# Shaping a nanobody against a DnaA N-terminal domain

The target is a DnaA N-terminal domain-containing protein from Actinomycetota, and the sequence may represent just one domain.

Target sequence: MELQEIRNRWNEVLDAVLEVDRVSWLSFFDARLAEFDGTVLTLDFSDARKLSSSHEFSQVRINQHQILTQAIYKVFNIEVRIAEQ

The binder is a 120-residue nanobody, numbered sequentially along its chain rather than by an antibody scheme.

Starting design: EVQLVESGGGLVQAGGSLRLSCAASGFTDRIKLTTWYRQAPGKEREWVAAIAKSGRTGYADSVKGRFTISRDNSKNTVYLQMNSLKPEDTAVYYCNVLVKLSGGTYVDYWGQGTQVTVSS

This is the structural model for those sequences.
């Protein structure tokens, strides 16, 4: 699985997130997919117009990552971990 | 503190079109997301389409290519254009807004719903 394959169907992942939890969708829809090493998908939040992760408690963020990884599994049938930069 | 008024429902033949409106009043500046849901008799309420304050949209698989969500900020109104309607689209359609409070938590506000009936 290459990063570009994930990018090509990322809207399907985002729609699956939206179905489960709208707040998580709001957190991730403007993230840029920066890299994927086969296990870790790295999201880039350098665009300043969206989610500020400095305003969240760590437990809320862990739950949002779990929702995102479950959506990725639903679309691609792969297990990934999420990193943010 | 946000009030929603839905309109545009009605009876239409299959293949026809309807445009739903959700007009918001009150603290509309804090609305982060507007979502259309629908509920058919005997079924659970399901999401249909959503539009974020940024303009980003999302759609349920069952309506992609047929429904379009849009917003007119000058009227604080969100629209759902429903084309190529099918009998399975028959439902009460509800507008929901998600508002972010100053403490960082989110609150939902719901409209009363508008009936859409698609005859075969």
């Amino acid at each position: 699985m290459e990063l570009q394959e994930i990018r090509n169907r990322w809207n399907e992942v985002l729609d699956a997130v939206l179905e489960v939890d709208r707040v998580s969708w709001l957190s991730f829809f403007d993230a840029r997919l920066a890299e994927f090493d086969g296990t870790v998908l790295t999201l880039d939040f350098s665009d300043a117009r969206k989610l500020s992760s400095s305003h969240e408690f760590s437990q809320v963020r862990i739950n949002q990552h779990q929702i995102l990884t479950q959506a990725i599994y639903k679309v691609f049938n792969i297990e990934v971990r999420i990193a943010e930069q | 503190e946000v009030q929603l008024v839905e309109s545009g429902g009605g009876l239409v033949q299959a293949g026809g079109s309807l445009r739903l409106s959700c007009a918001a009043s009150g603290f509309t500046d804090r609305i982060k997301l507007t979502t259309w849901y629908r509920q058919a008799p005997g079924k659970e309420r399901e999401w249909v389409a959503a539009i974020a304050k940024s303009g980003r949209t999302g759609y349920a698989d069952s309506v992609k290519g047929r429904f379009t969500i849009s917003r007119d900020n000058s009227k604080n109104t969100v629209y759902l254009q429903m084309n190529s309607l099918k009998p399975e689209d028959t439902a009460v359609y509800y507008c929901n807004v998600l508002v972010k409070l100053s403490g960082g938590t989110y609150v939902d506000y719901w409209g009363q719903g508008t009936q859409v009936t698609v005859s075969s």

The target's site is mostly helical. It offers the hydrophobic Leu14, Leu18, Val23, Trp25, Leu26 and Phe29 among the polar Asn11, Asp15, Glu19 and Arg22, with Asp30 in an adjoining loop.

Nothing here is measured in a lab: structures and outcomes alike are computed. Each round makes swaps in the reference, the best design so far, and they carry forward only if the variant outranks it. Swapped residues always belong to the binder, and the residues they touch belong to the target.

## The rim of the site

Round 1. What do Lys32Glu, Gly58Ala, Tyr59His and Tyr106Phe do together? Lys32 grazes target Leu26, Gly58 skims Asp15, Leu18 and Trp25, Tyr59 brushes Asp15, and Tyr106 rests on Val23 and Leu26.

Result: The modelled interface improves, and this variant becomes the reference. Ala58 settles against target Trp25, while Phe106 keeps only Val23. Binder Leu33 gains Leu26 and binder Trp47 gains Asp15, although binder Ala50 and Ser54 lose some packing and binder Asp61 nears the like-charged Asp15. The new methyl at 58 may fill a small gap, but the four swaps cannot be separated.

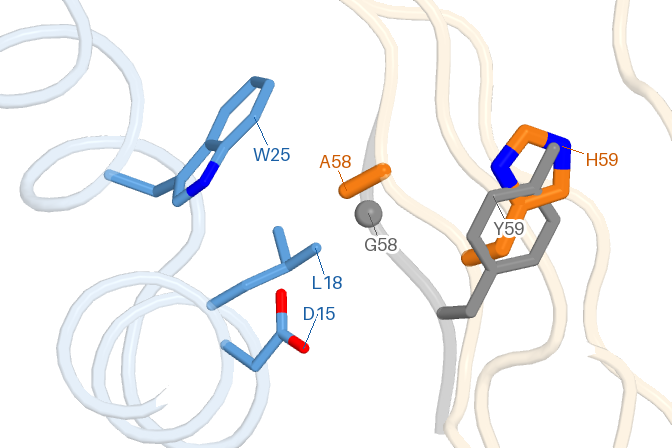
Gly58Ala and Tyr59His near target Asp15, Leu18 and Trp25, with old side chains gray, new ones orange and target residues blue. Dashes in these pictures mark polar contacts in a single prediction; the text counts only contacts that most of the models share.

Round 2. How does the new reference take Ser54Asn, His59Ser, Asn96Met and Phe106His? Ser54 and His59 lightly touch target Phe29 and Asp15 respectively, Asn96 hydrogen-bonds to Arg22, and Phe106 lies on Val23.

Result: The variant ranks far worse, with no reliable placement on the target. Methionine is a poor hydrogen-bond partner for arginine and histidine is more polar than phenylalanine, so either could contribute.

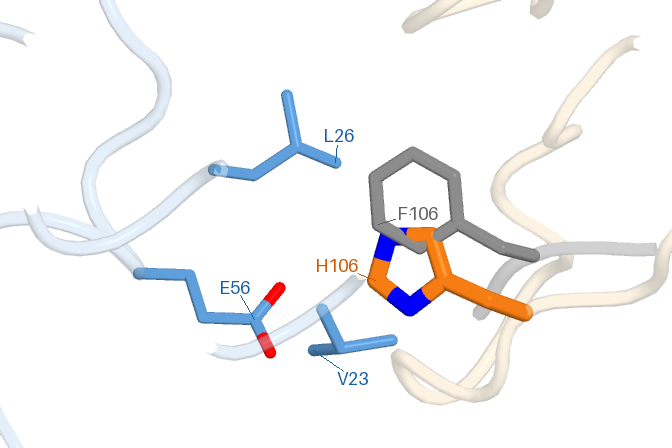
Phe106His with target Val23, Leu26 and Glu56.

Round 3. What follows from Thr28Ile, Glu32Lys, Gly103Ser and Phe106Leu? Thr28 and Gly103 have no lasting contacts, Glu32 grazes target Leu26, and Phe106 covers Val23.

Result: The modelled interaction gets much weaker. Leu106 still reaches Val23, but binder Trp47 loses Asp15 and binder Leu98 loses Arg22. The swapped residues keep much the same contacts, which leaves the size of the drop unexplained.

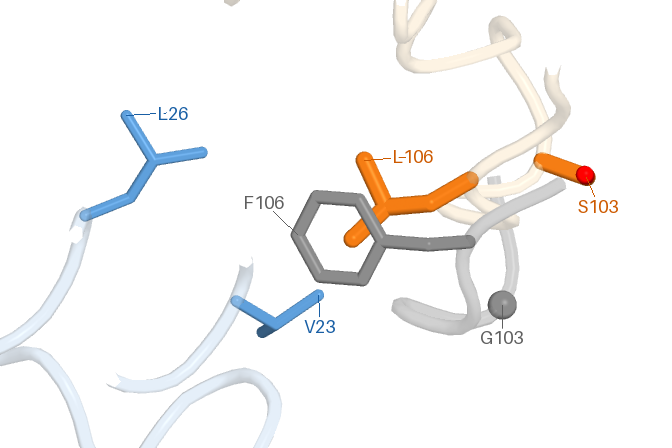
Phe106Leu and Gly103Ser, shown with target Val23 and Leu26.

## Around target Arg22 and Trp25

Round 4. Where do Leu33Tyr, Arg56Val, Leu98Gln and Phe106Arg lead? Leu33 nestles against target Arg22, Trp25 and Leu26. Arg56 lies along Trp25 and Phe29, hydrogen-bonding to Asn11 and the Phe29 backbone. Leu98 leans on Arg22, and Phe106 on Val23.

Result: The design ranks far worse and has no dependable pose. Valine cannot make Arg56's hydrogen bonds, and three hydrophobic contacts turn more polar, so several causes are plausible.

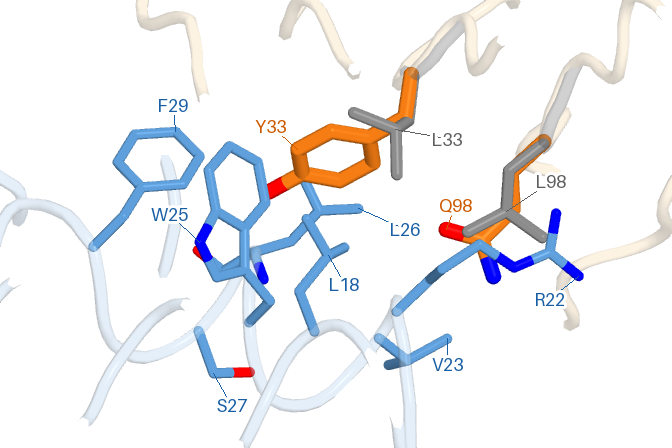
Leu33Tyr and Leu98Gln laid onto the reference pose, near target Arg22, Val23, Trp25 and Leu26.

Round 5. Arginine often pairs with acids, so what about Asn96Glu and Leu98Asp, together with Glu32Leu and Arg56Met? Asn96 and Leu98 both contact target Arg22, Glu32 skims Leu26, and Arg56 spans Asn11, Trp25 and Phe29.

Result: The modelled interface deteriorates sharply, leaving the binder's position uncertain. Target Arg22 already has a salt bridge from binder Asp108, so extra acids may be costly to bury. Methionine at 56 also lacks arginine's hydrogen-bond donors.

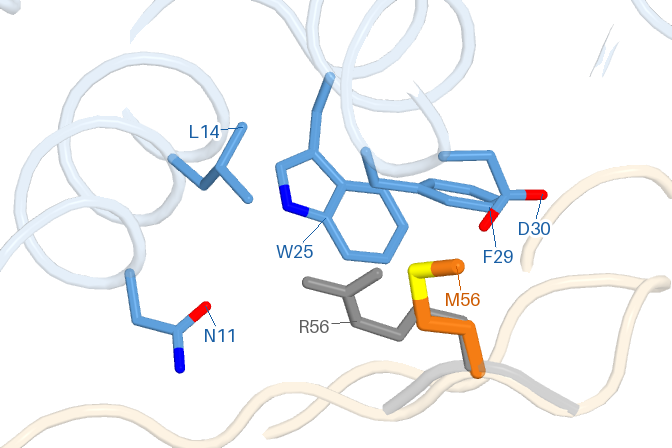
Arg56Met laid onto the reference pose, beside target Asn11, Trp25, Phe29 and Asp30.

Round 6. What happens with His59Tyr and Leu98Met? His59 just reaches target Asp15, and Leu98 sits against Arg22.

Result: This pair ranks worse. Met98 touches both Arg22 and Val23, and Tyr59 still only brushes Asp15, but binder Trp47 loses its packing there. An added contact need not help, perhaps because the binder shifts slightly elsewhere.

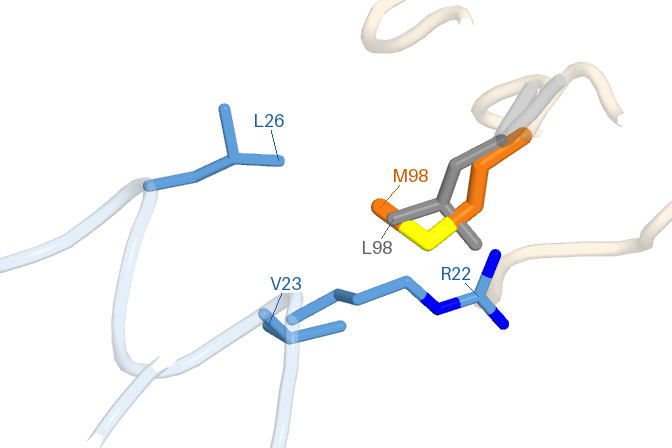
Leu98Met with target Arg22, Val23 and Leu26.

## CDR2 and its neighbours

Round 7. What if Ala58Gly and His59Tyr restore two starting residues? Ala58 presses on target Trp25, while His59 skims Asp15.

Result: The pair is predicted to weaken binding greatly. Gly58 merely grazes Asp15, Leu18 and Trp25. Binder Ala50 regains Leu18 and binder Asp61 moves away from Asp15, but binder Trp47 loses Asp15 too. His59Tyr also appears in round 6, so the steeper fall here suggests, without proving, that the alanine's methyl matters.

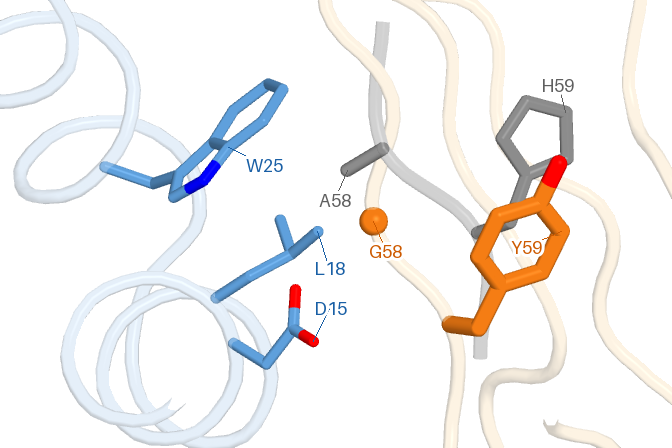
Ala58Gly and His59Tyr beside target Asp15, Leu18 and Trp25.

Round 8. How do Arg56His, Asn96Val, Leu98Phe and Phe106Arg fare? Arg56 contacts target Asn11, Trp25 and Phe29, Asn96 and Leu98 meet Arg22, and Phe106 meets Val23.

Result: The variant ranks far worse, and no trustworthy complex emerges. Histidine lacks arginine's reach, valine offers Arg22 no side-chain hydrogen bond, and Arg106 would bring charge to a hydrophobic patch. Any of these could matter.

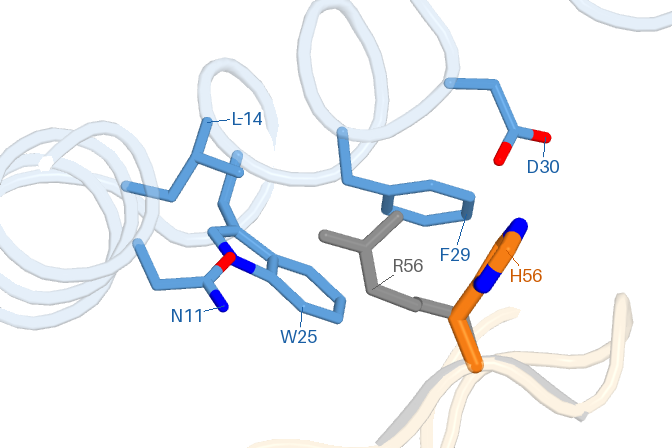
Arg56His laid onto the reference pose, near target Asn11, Trp25, Phe29 and Asp30.

Round 9. What do two amides, Arg56Asn and Ala58Gln, bring? Both old residues lie on target Trp25, and Arg56 also holds Asn11 and Phe29.

Result: The design is predicted to bind far more weakly. Gln58 hydrogen-bonds to Asp15 and the Asn11 backbone and lies against Asp15, Leu18 and Trp25, while Asn56 retains only packing on Phe29. The new bonds may not repay the loss of arginine's long reach, or glutamine may itself fit awkwardly.

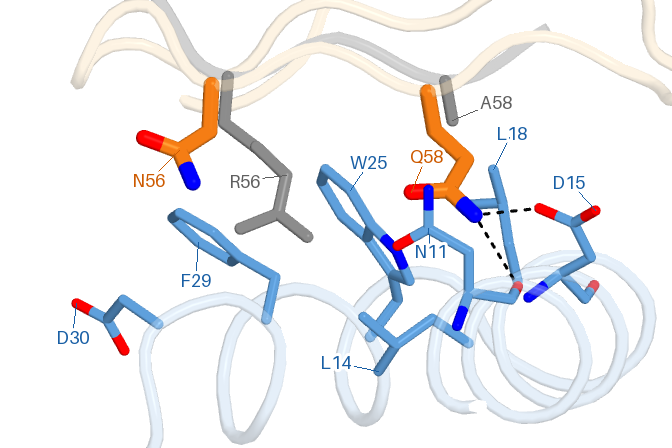
Ala58Gln and Arg56Asn with target Asn11, Asp15, Leu18, Trp25 and Phe29.

Round 10. What comes of two smaller side chains, Ala58Gly and Phe106Leu? Ala58 rests on target Trp25, and Phe106 on Val23.

Result: The modelled interaction gets much weaker. Both contacts fade to a light touch, and binder Trp47 again loses Asp15. Binder Asp61 also leaves that like charge, with no rescue. Thinner packing at both spots is the likely reason.

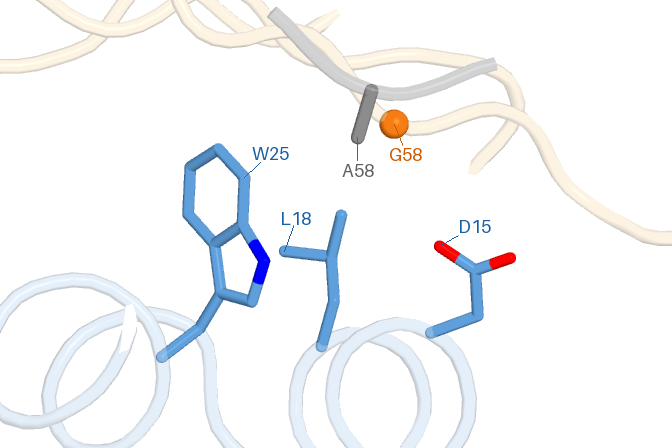
Ala58Gly beside target Asp15, Leu18 and Trp25.

## The aromatic patch and its flanks

Round 11. What is the effect of four rings, from Leu33Phe, Ser54His, His59Phe and Leu98Phe? Leu33 fits among target Arg22, Trp25 and Leu26, and Leu98 adjoins Arg22. Ser54 grazes Phe29, and His59 grazes Asp15.

Result: The modelled interface deteriorates badly, with no convincing pose. Rigid rings at 33 and 98 may crowd the space around Arg22.

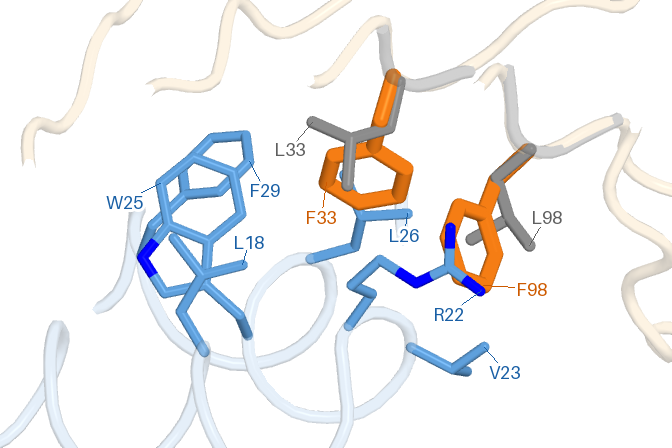
Leu33Phe and Leu98Phe laid onto the reference pose, around target Arg22, Trp25 and Leu26.

Round 12. And if Leu33Phe comes with Ser54Asp, Arg56Ser and Phe106Val? Leu33 contacts target Arg22, Trp25 and Leu26, Ser54 brushes Phe29, Arg56 stretches across Asn11, Trp25 and Phe29, and Phe106 covers Val23.

Result: This combination also ranks far worse and cannot be placed reliably. Serine and valine would give up considerable contact surface, and Asp54 might repel target Asp30, so the ring at 33 is only one suspect.

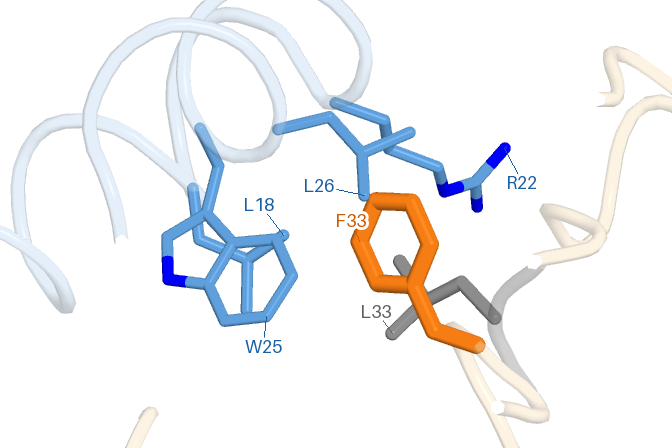
Leu33Phe with target Leu18, Arg22, Trp25 and Leu26.

Round 13. How does the site respond to Thr35Tyr and Ala58Ile? Thr35 only just touches target Arg22, and Ala58 abuts Trp25.

Result: The swaps are predicted to weaken binding severely, and the pose becomes uncertain. Both add bulk where the surfaces already meet, so crowding is plausible.

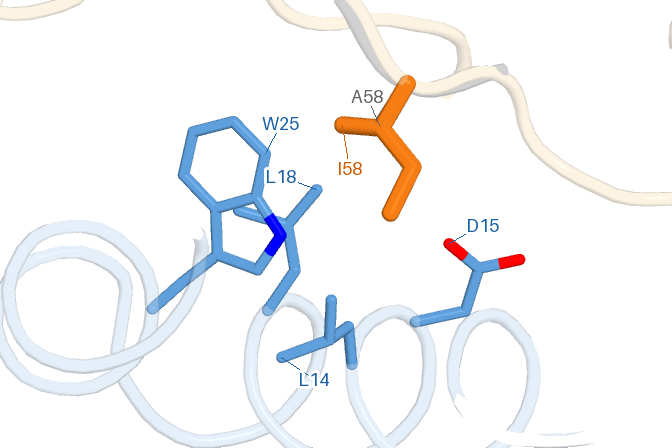
Ala58Ile laid onto the reference pose, near target Leu14, Asp15, Leu18 and Trp25.

Round 14. What do Ser54Arg, Leu98Ile, Lys100Arg and Phe106Val change? Ser54 skims target Phe29, Leu98 lies on Arg22, Lys100 has no steady partner, and Phe106 lies on Val23.

Result: The variant ranks far worse. Yet Arg54 forms a salt bridge with Asp30, Ile98 adds Leu26, Val106 keeps Val23, and binder Tyr37 gains packing on Arg22. Only the contact of binder Trp47 with Asp15 is lost, so the contacts explain little of the decline.

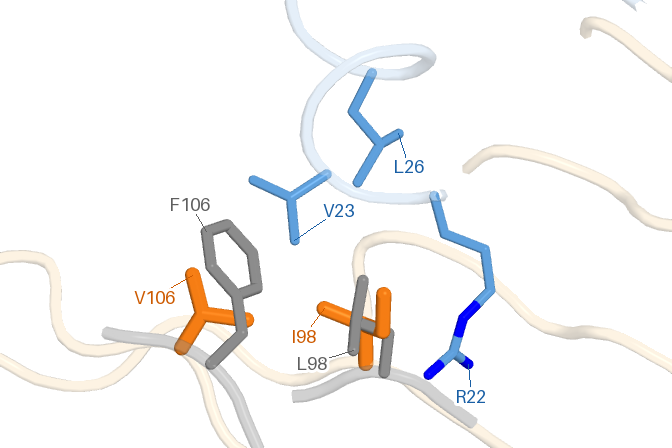
Leu98Ile and Phe106Val with target Arg22, Val23 and Leu26.

Round 15. Where does a charge reversal, Arg56Glu, leave the design when paired with Lys100Tyr? Arg56 hydrogen-bonds to target Asn11 and the Phe29 backbone while lying on Trp25 and Phe29. Lys100 makes no lasting contact.

Result: The modelled interaction gets weaker. Glu56 preserves the aromatic packing but loses both hydrogen bonds, and Tyr100 reaches target Ser53. Those lost bonds, and an acid placed near Asp30, may account for the decline.

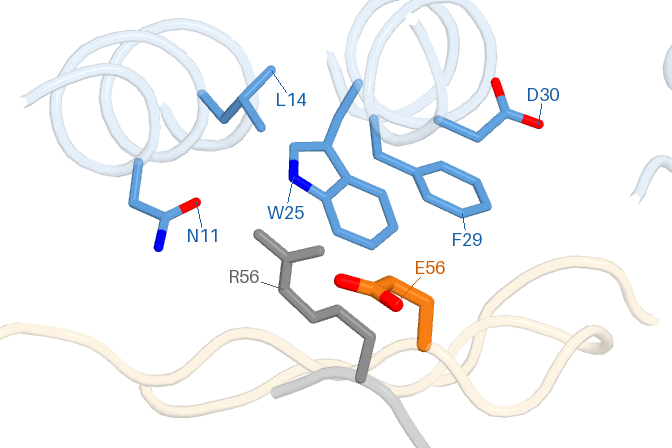
Arg56Glu beside target Asn11, Trp25, Phe29 and Asp30.

## Where CDR1 and CDR3 meet the helix

Round 16. What follows from Phe106Val and Asp108Trp? Phe106 sits on target Val23, and Asp108 forms a salt bridge with Arg22.

Result: The design ranks far worse, without a credible pose. Tryptophan cannot supply Arg22's countercharge, a likely cost, though the smaller Val106 may contribute.

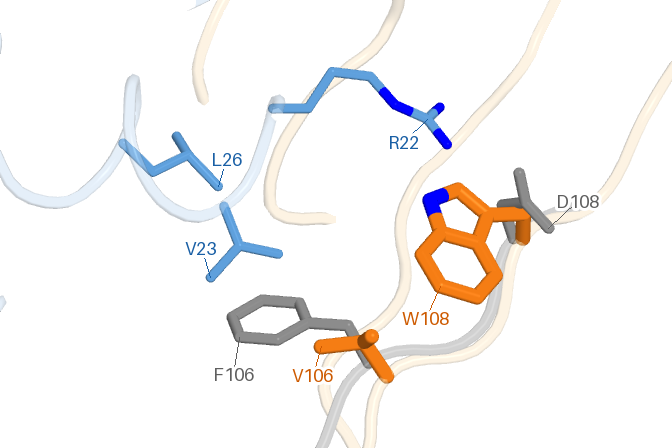
Asp108Trp and Phe106Val laid onto the reference pose, with target Arg22, Val23 and Leu26.

Round 17. How do the aromatic swaps Thr35Trp and Ala58Tyr play out? Thr35 grazes target Arg22, while Ala58 touches the face offered by target Trp25.

Result: The modelled interface deteriorates steeply, and the binder finds no clear placement. As in round 13, large side chains at these two positions probably hold the surfaces apart.

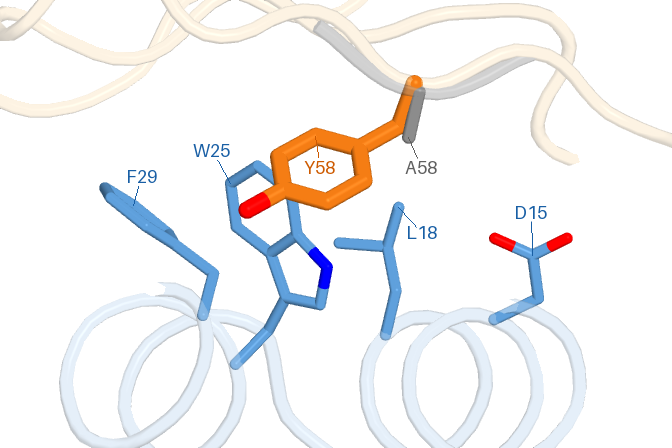
Ala58Tyr laid onto the reference pose, near target Asp15, Leu18, Trp25 and Phe29.

Round 18. What about Leu33Lys with Asp108Glu? Leu33 lies against target Arg22, Trp25 and Leu26, and Asp108 pairs with Arg22.

Result: The variant is predicted to bind much more weakly, and its pose is unreliable. Lysine would put a positive charge in a hydrophobic spot beside Arg22. Glutamate keeps the acid, but its extra length may misplace it.

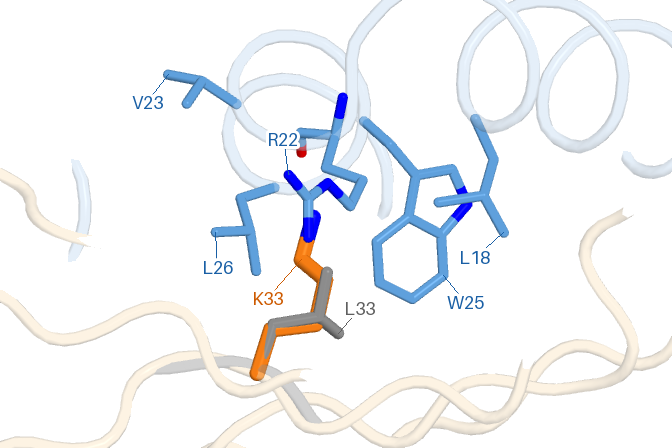
Leu33Lys laid onto the reference pose, among target Arg22, Trp25 and Leu26.

Round 19. What do Leu33Ile and Asn96Ser do? Leu33 contacts target Arg22, Trp25 and Leu26, and Asn96 hydrogen-bonds to Arg22.

Result: The design ranks better and replaces the reference. Ile33 keeps the same partners, and Ser96 keeps the hydrogen bond. Binder Ala50 now packs against Leu18 and Trp25, and binder Phe106 extends to Leu26. Preserving the chemistry in a more compact shape may let the surfaces settle closer, though neither swap is tested alone.

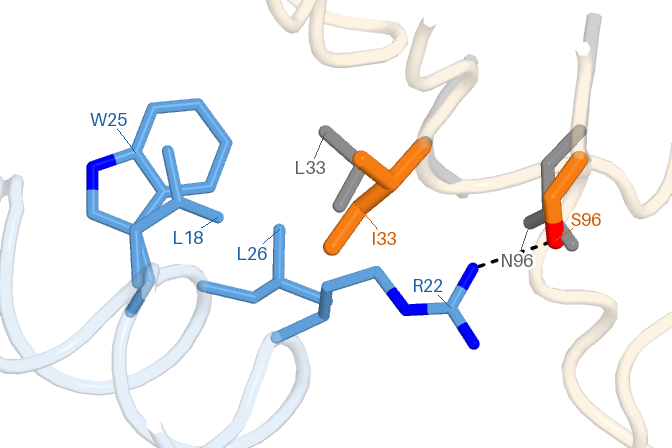
Leu33Ile and Asn96Ser with target Leu18, Arg22, Trp25 and Leu26.

## What the target wants

The round 19 design is the best overall, carrying Lys32Glu, Leu33Ile, Gly58Ala, Tyr59His, Asn96Ser and Tyr106Phe. It ranks far better than the start, although its predicted interface is only moderately confident.

Final design: EVQLVESGGGLVQAGGSLRLSCAASGFTDRIEITTWYRQAPGKEREWVAAIAKSGRTAHADSVKGRFTISRDNSKNTVYLQMNSLKPEDTAVYYCSVLVKLSGGTFVDYWGQGTQVTVSS

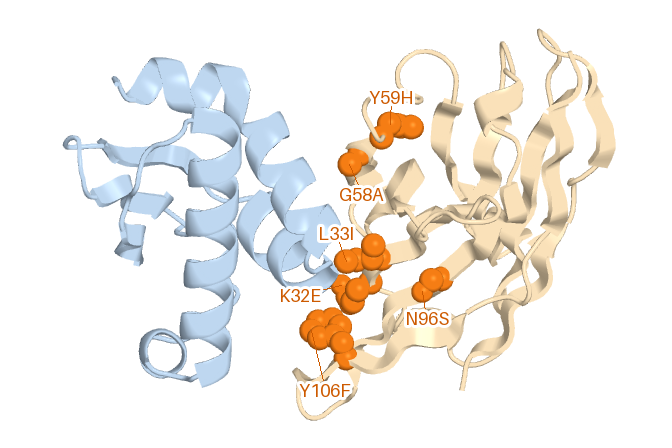
The final complex, with the target pale blue, the binder pale orange and side chains that differ from the start as orange spheres.

The predictions favor surrounding target Arg22 with hydrogen-bond partners at binder Tyr37 and Ser96, a salt bridge from Asp108, and aliphatic packing from Ile33 and Leu98. Target Trp25 suits small side chains at binder Ala50, Ala52 and Ala58, along with the long Arg56, which also hydrogen-bonds to target Asn11 and the Phe29 backbone. Binder Phe106 covers target Val23 and Leu26. In the framework, binder Trp47 lies across target Asp15, Leu18 and Glu19, and binder Lys64 pairs with Asp15.

Because every round combines swaps, the warnings describe patterns rather than single causes. The predictions disfavor bulk at binder positions 35 and 58, glycine at 58, rings or charge at 33, hydrophobic or acidic residues at 96, and replacing Arg56, Leu98, Phe106 or Asp108. They favor a close fit that preserves these contacts over simply adding new ones.